The target is the bacterial peptidoglycan-associated lipoprotein Pal.

Target sequence: MSSKDITGSQIASEEKSVDLEKMARAQSPVNDIHFDFDSSSIRPDARETLRENADYFMNNRISSIIIEGHCDEKGTNEYNMALGERRAQETKKYLVNLGVKESLMQTVSFGEENPLDPASNEDAWAKNRRAHFAVNP

Starting minibinder: ELREEISELERRAERQGAPRAARILRRLKDRVEAGSDAAFSRALSTQLGVNIRKQVDYLAFLLQ

Co-folded model of the target and the binder:
């Protein structure tokens, strides 16, 4: 039984659409970076991750990259929307300095609206302070 | 019109089994329905409104 017909192509398209939740958690071809509380500064561990991500972006055919900025729940929604945007912009700037084409990258902030872990404790908050990459080949 | 656009995308996300997208769209819809002009009434609110538009456009693209 062949699995390579038109149905296979349609399934791949639907899987990409349904994959939005997986992209939020694990399906990006590159790794998230994390931030300290109330900071948009690129941490030393994040620099290594961004170097690896940049290598991926420059060695593969990429149509576009969306850099999502995220925050923990502490602070107001408006404050965190702005902080998320700063995190995404600082991440973009760093990748430009590593050689990634600026025109490939757009930023969006989700502020505190899309936690990876919605629990109200430090372990969850640390996970939520992140930049995530949605990569469109 | 934005509220209706968000509502249609929310229904699409639910049909496609994308609960994260659906949750985000519900929160955006609640903000718009509450009549909060925080996203649209000041310089910071203007940036918030731009970001809402970015989120809607991004999610619409992913849910095609």
């Amino acid at each position: 039984m062949s699995s390579k017909d038109i149905t296979g192509s349609q399934i791949a398209s639907e899987e990409k659409s349904v994959d939005l939740e997986k992209m939020a958690r694990a399906q990006s071809p590159v790794n998230d970076i994390h931030f300290d509380f109330d900071s948009s500064s690129i941490r030393p561990d994040a620099r290594e991750t961004l170097r690896e991500n940049a290598d991926y972006f420059m060695n593969n055919r990429i149509s576009s990259i969306i850099i999502e900025g995220h925050c923990d729940e502490k602070g107001t929604n408006e404050y965190n929307m702005a902080l998320g945007e700063r995190r995404a912009q600082e991440t973009k700037k760093y990748l430009v300095n590593l050689g990634v084409k600026e025109s490939l990258m757009q930023t969006v902030s989700f502020g505190e609206e899309n936690p990876l872990d919605p629990a109200s404790n430090e372990d969850a908050w640390a996970k939520n302070r992140r930049a995530h990459f949605a990569v469109n080949p | 019109e934005l509220r209706e656009e968000i509502s249609e995308l929310e229904r699409r996300a639910e049909r496609q089994g994308a609960p994260r997208a659906a949750r985000i769209l519900r929160r955006l819809k609640d903000r718009v329905e509450a009549g909060s002009d925080a996203a649209f009434s000041r310089a910071l609110s203007t940036q918030l409104g731009v970001n809402i538009r970015k989120q809607v456009d991004y999610l619409a693209f992913l849910l095609q």

Every structure and every statement about binding here comes from computation, not measurement.

## Variant 1: Arg20 and Leu62

Binder arginine 20, in helix 2, goes to glutamine, and leucine 62, in helix 3, to tryptophan. The starting design, our first parent, has no reliable placement on Pal, so none of its residues has known contacts. Predicted binding is essentially unchanged. The variant cannot be placed either, and neither mutation is kept.

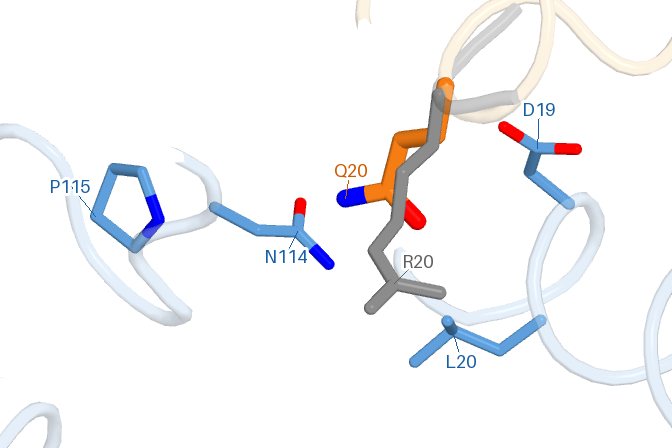
Arginine 20 to glutamine near Pal's Asp19, Leu20, Asn114 and Pro115, with the parent overlaid on the new pose, the old side chain gray, the new one orange and target residues blue. Each close-up shows one of several predicted models, with close polar atoms joined by dashes; the discussion ignores those that don't recur across predictions.

## Variant 2: Lys54

Changing binder lysine 54 to glutamate reverses a charge in helix 3. Predicted affinity decreases. The pose remains uncertain, so no particular repulsion can be blamed.

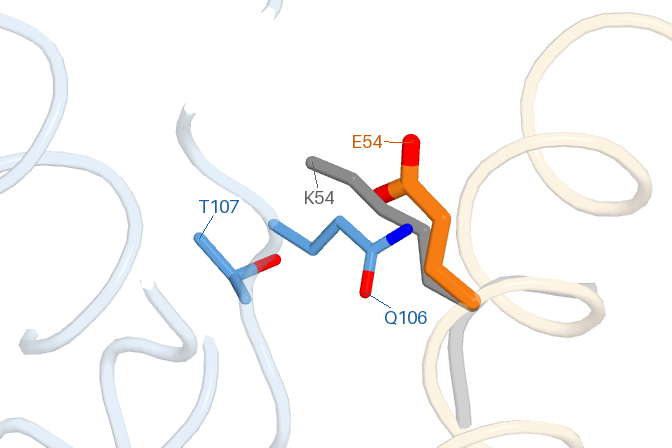
Lysine 54 to glutamate beside Pal's Gln106 and Thr107, with the parent overlaid.

## Variant 3: Lys54

The same position goes from lysine 54 to serine, which is small and neutral. This variant is predicted to bind more weakly, again without a dependable pose. Merely removing the charge is costly too, suggesting that lysine itself contributes something.

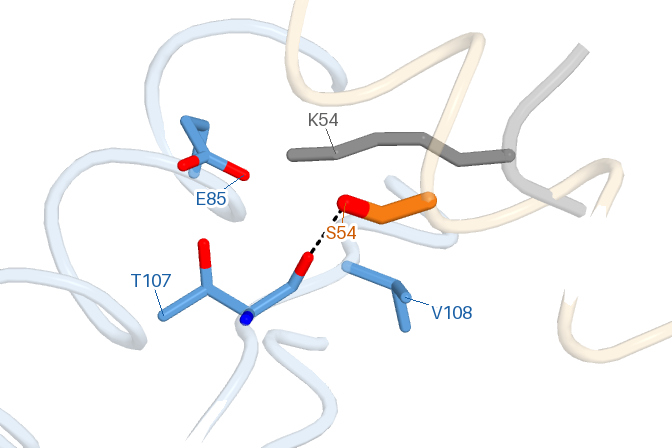
Lysine 54 to serine near Pal's Glu85, Thr107 and Val108.

## Variant 4: Arg31

In binder helix 2, the mutation is arginine 31 to serine. Predicted affinity stays about level, and the parent stands. The short serine makes no lasting contact with Pal.

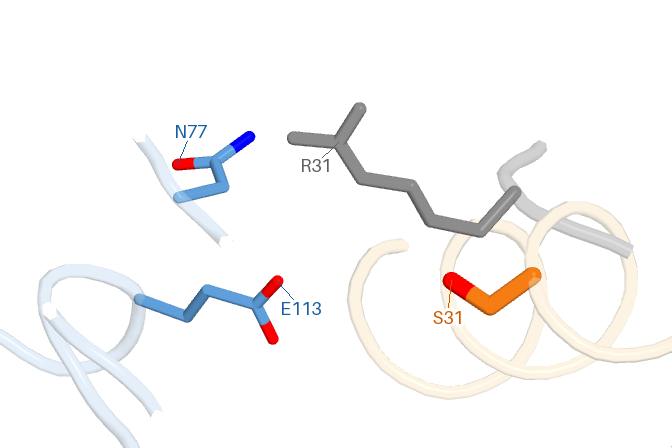
Arginine 31 to serine, with Pal's Asn77 and Glu113.

## Variant 5: Leu63

Near the binder's C-terminus, leucine 63 to glutamate swaps a hydrophobic side chain for an acid. The result is a predicted loss, which the unresolved pose leaves unexplained.

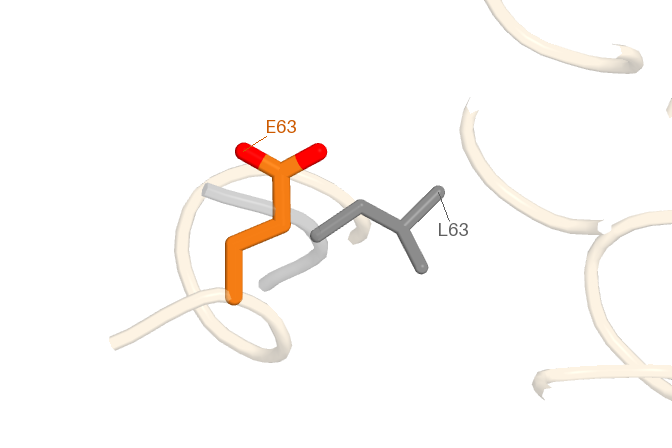
Leucine 63 to glutamate, with the parent overlaid and no target residue close enough to draw.

## Variant 6: Gln55

Mutating binder glutamine 55 to tyrosine puts an aromatic ring on helix 3. The variant is expected to be a weaker binder. Its placement is unreliable, though one possibility is that the ring lacks room.

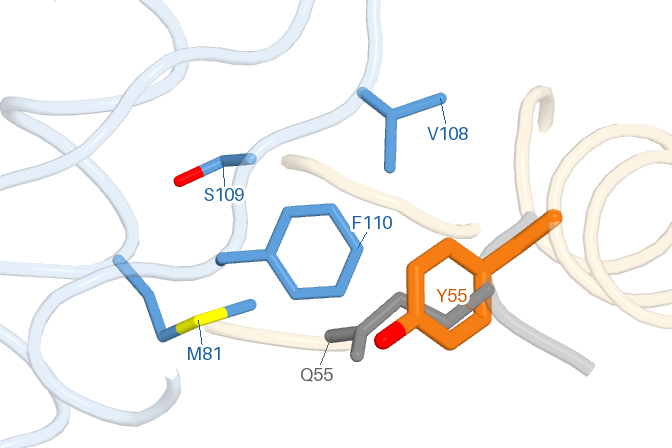
Glutamine 55 to tyrosine near Pal's Met81, Val108, Ser109 and Phe110.

## Variant 7: Lys54

Next comes binder lysine 54 to phenylalanine. Predicted binding is reduced, and no clear pose emerges. Hydrophobic bulk apparently cannot stand in for a flexible, positively charged side chain.

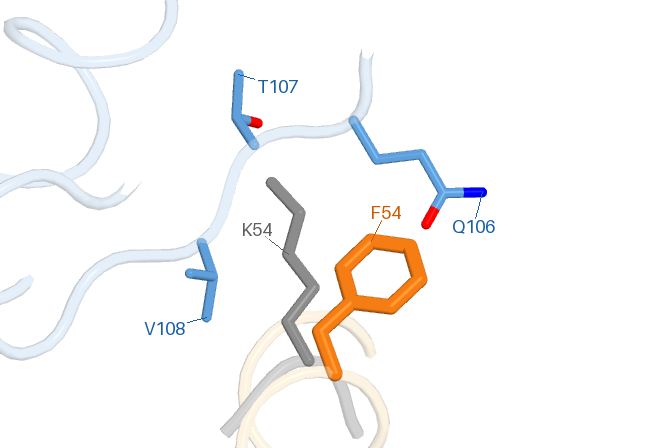
Lysine 54 to phenylalanine beside Pal's Gln106, Thr107 and Val108, with the parent overlaid.

## Variant 8: Gln55

Binder glutamine 55 to histidine introduces a smaller, more polar ring than tyrosine's. Predicted affinity falls, with the docking still in doubt. Since both rings fare poorly, shape may matter more than polarity.

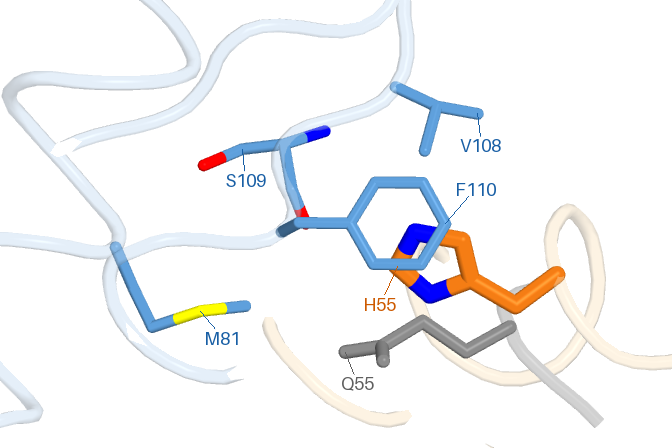
Glutamine 55 to histidine, with Pal's Met81 and Val108 to Phe110.

## Variant 9: Ala21

Alanine 21 to valine adds a little bulk to binder helix 2. Predicted binding hardly moves, and the mutation is dropped. Valine finds no consistent partner on Pal, which may be why.

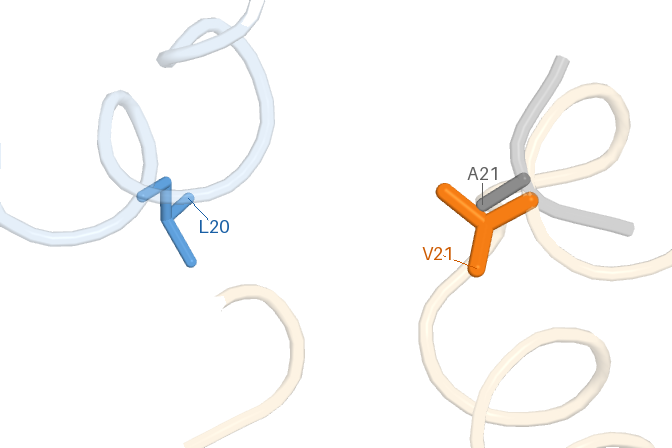
Alanine 21 to valine, with Pal's Leu20.

## Variant 10: Tyr58 and Leu59

Two neighbors in binder helix 3 change together, tyrosine 58 to methionine and leucine 59 to arginine. The pair is predicted to bind more weakly. There is no trustworthy pose, and the lost ring cannot be separated from the added charge.

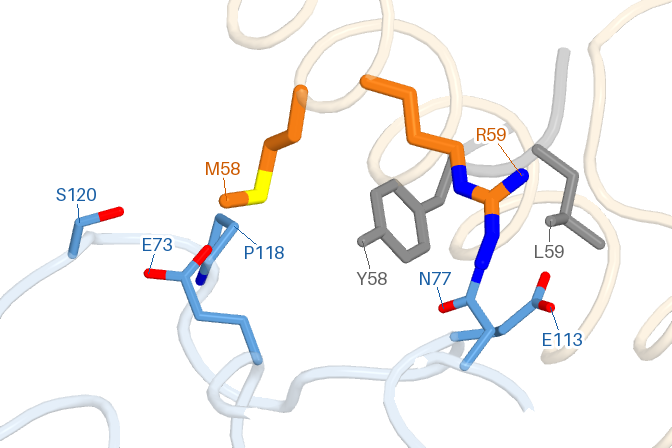
Tyrosine 58 to methionine and leucine 59 to arginine, with the parent overlaid and Pal's Glu73, Asn77, Glu113, Pro118 and Ser120 drawn.

## Variant 11: Ser45 and Gln55

Binder serine 45, in helix 2, goes to tyrosine, and glutamine 55 to tryptophan. Predicted affinity decreases, and the placement stays ambiguous. Either mutation could be responsible, although the result fits the poor showing of rings at position 55.

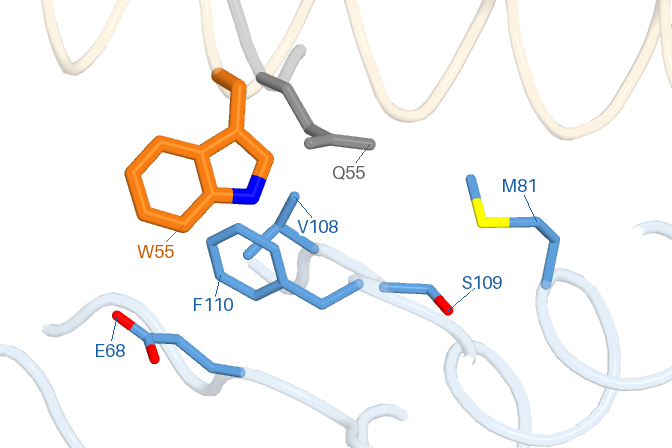
Glutamine 55 to tryptophan near Pal's Glu68, Met81 and Val108 to Phe110.

## Variant 12: Lys54

Binder lysine 54 to tyrosine offers a ring that can also hydrogen bond. This is a predicted loss, with no settled pose. Acidic, small and aromatic replacements all trail lysine, pointing to a need for its charge and reach.

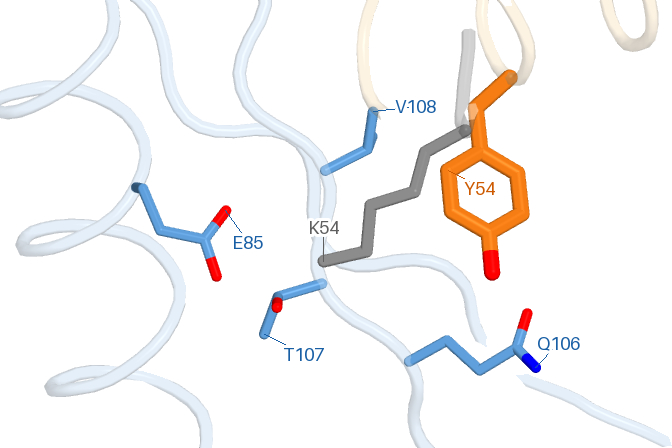
Lysine 54 to tyrosine near Pal's Glu85, Gln106, Thr107 and Val108.

## Variant 13: Arg27

Arginine 27 to glutamine removes a positive charge from binder helix 2. Predicted binding is about the same, so the starting design remains the parent. The glutamine only brushes Pal's Glu113, probably too lightly to matter.

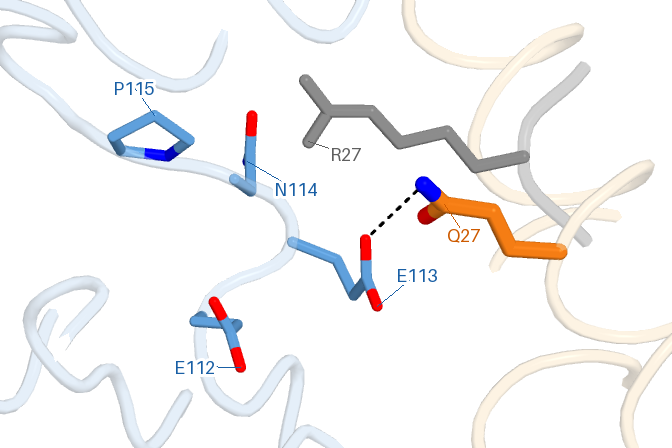
Arginine 27 to glutamine beside Pal's Glu112 to Pro115.

## Variant 14: Gln55

Binder glutamine 55 to alanine trims the side chain, whose contacts are unknown, to a methyl group. Predicted affinity increases sharply, and this variant becomes the parent.

The binder now has a defined pose, in which Ala55 just grazes Pal's Val108, Ser109 and Phe110, where a strand runs into a loop. So light a contact is unlikely to supply much binding energy. More probably, helix 3 must lie close to this surface, and glutamine, like the three rings, holds it away.

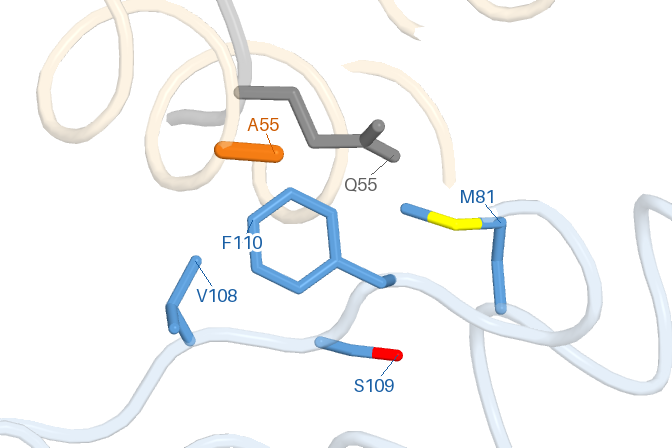
Glutamine 55 to alanine, facing Pal's Met81, Val108, Ser109 and Phe110.

## Variant 15: Ile24 and Leu59

On the Ala55 parent, binder isoleucine 24 goes to histidine and leucine 59 to isoleucine. Ile24 rests against Pal's Phe110 and Asn114 from helix 2, while Leu59 meets the same Phe110 from helix 3. The variant is expected to be a much weaker binder and is set aside.

The pose shifts. His24 lies against Pal's Phe110 and Glu113, while Ile59 leaves Phe110 and only skims the target's Leu20. A more polar ring and a side chain branched nearer the backbone may together spoil the hydrophobic fit around Phe110, but their shares of the loss are unknown.

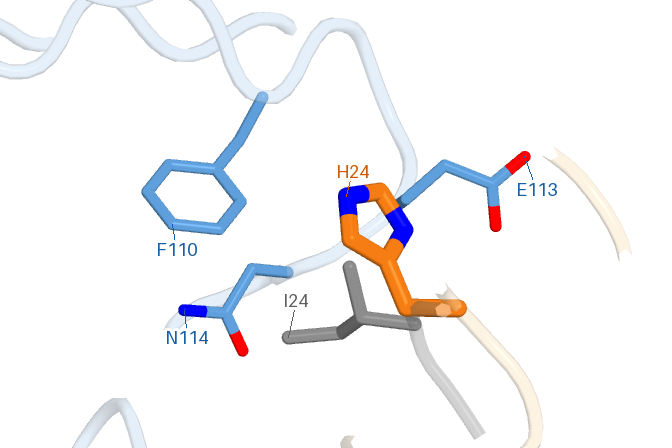
Isoleucine 24 to histidine, with Pal's Phe110, Glu113 and Asn114.

## Variant 16: Leu28 and Leu44

Both mutations are in binder helix 2: leucine 28 to phenylalanine and leucine 44 to glutamate. Leu28 contacts Pal's Met81, whereas Leu44 has no persistent target contact. Predicted binding is improved, and both mutations join Ala55 in the new parent.

Phe28 still sits against Met81, and Glu44 makes no regular contact. Aromatic rings pair well with methionine's polarizable sulfur, so better packing is plausible. However, the partners have not changed, and Glu44 could act indirectly through the binder's fold, so neither mutation can take the credit alone.

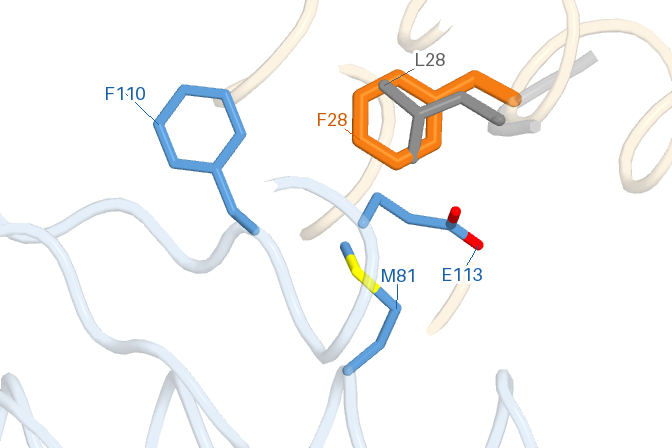
Leucine 28 to phenylalanine near Pal's Met81, Phe110 and Glu113.

## Variant 17: Arg27 and Gly35

Binder arginine 27 goes to lysine and glycine 35 to isoleucine, both in helix 2. Arg27 lies along Pal's Glu113 and forms a salt bridge with it, while Gly35 has no stable target contact. Predicted affinity is effectively unchanged, and the parent is retained.

Lys27 keeps the packing but loses the salt bridge, and Ile35 does not engage Pal. Unless the mutations offset each other, that bridge seems to contribute little.

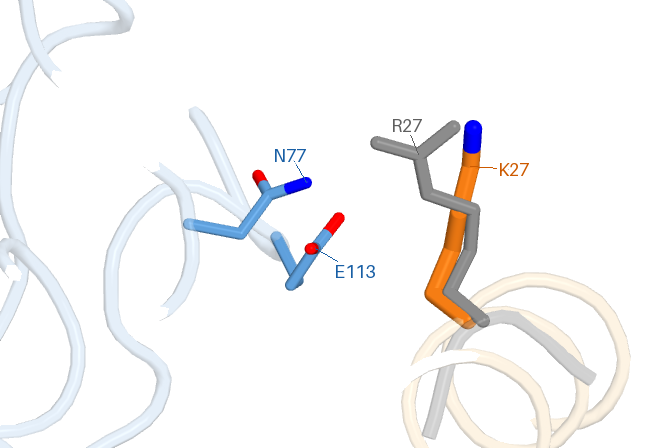
Arginine 27 to lysine, with Pal's Asn77 and Glu113.

## What Pal wants from a binder

The best design is variant 16, carrying Phe28, Glu44 and Ala55. It has a confidently modelled interface and is predicted to bind far more tightly than the start.

Final sequence: ELREEISELERRAERQGAPRAARILRRFKDRVEAGSDAAFSRAESTQLGVNIRKAVDYLAFLLQ

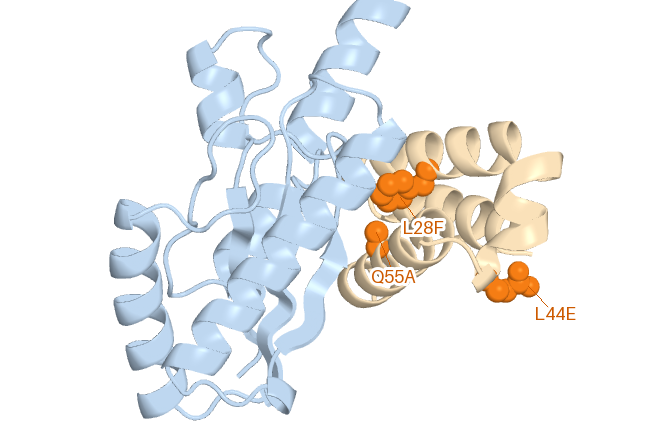
The final complex, with Pal pale blue, the binder pale orange and side chains that differ from the start as orange spheres.

Above all, the predictions favor a small side chain at binder position 55, opposite Pal's Val108 to Phe110. Around it they favor hydrophobic packing, with binder Ile24, Tyr58 and Leu59 on Pal's Phe110, Phe28 and Leu48 on Met81, and Leu62 on Met23. Tyr58 also covers the target's Ile66 and Val108 and hydrogen bonds to Glu68, a dual role suited to tyrosine. Phe28 is favored in combination with Glu44.

Positive side chains complement Pal's glutamates. Binder Lys54 forms a salt bridge with Glu85 and hydrogen bonds to Thr107, including its backbone. This may explain why every replacement gives a predicted loss, though all were tried before the pose was defined. Binder Arg20 pairs with Pal's Glu21 and hydrogen bonds to Asn114 and the Pro115 backbone, while Arg27 pairs with Glu113, but both positions appear more tolerant. Binder Arg31 and Asn51 add packing against Pal's Asn77 and Glu85, respectively.

The predictions argue against bulk at binder position 55, giving up lysine at 54, glutamate at 63, and the paired replacements tried for the residues that enclose Pal's Phe110.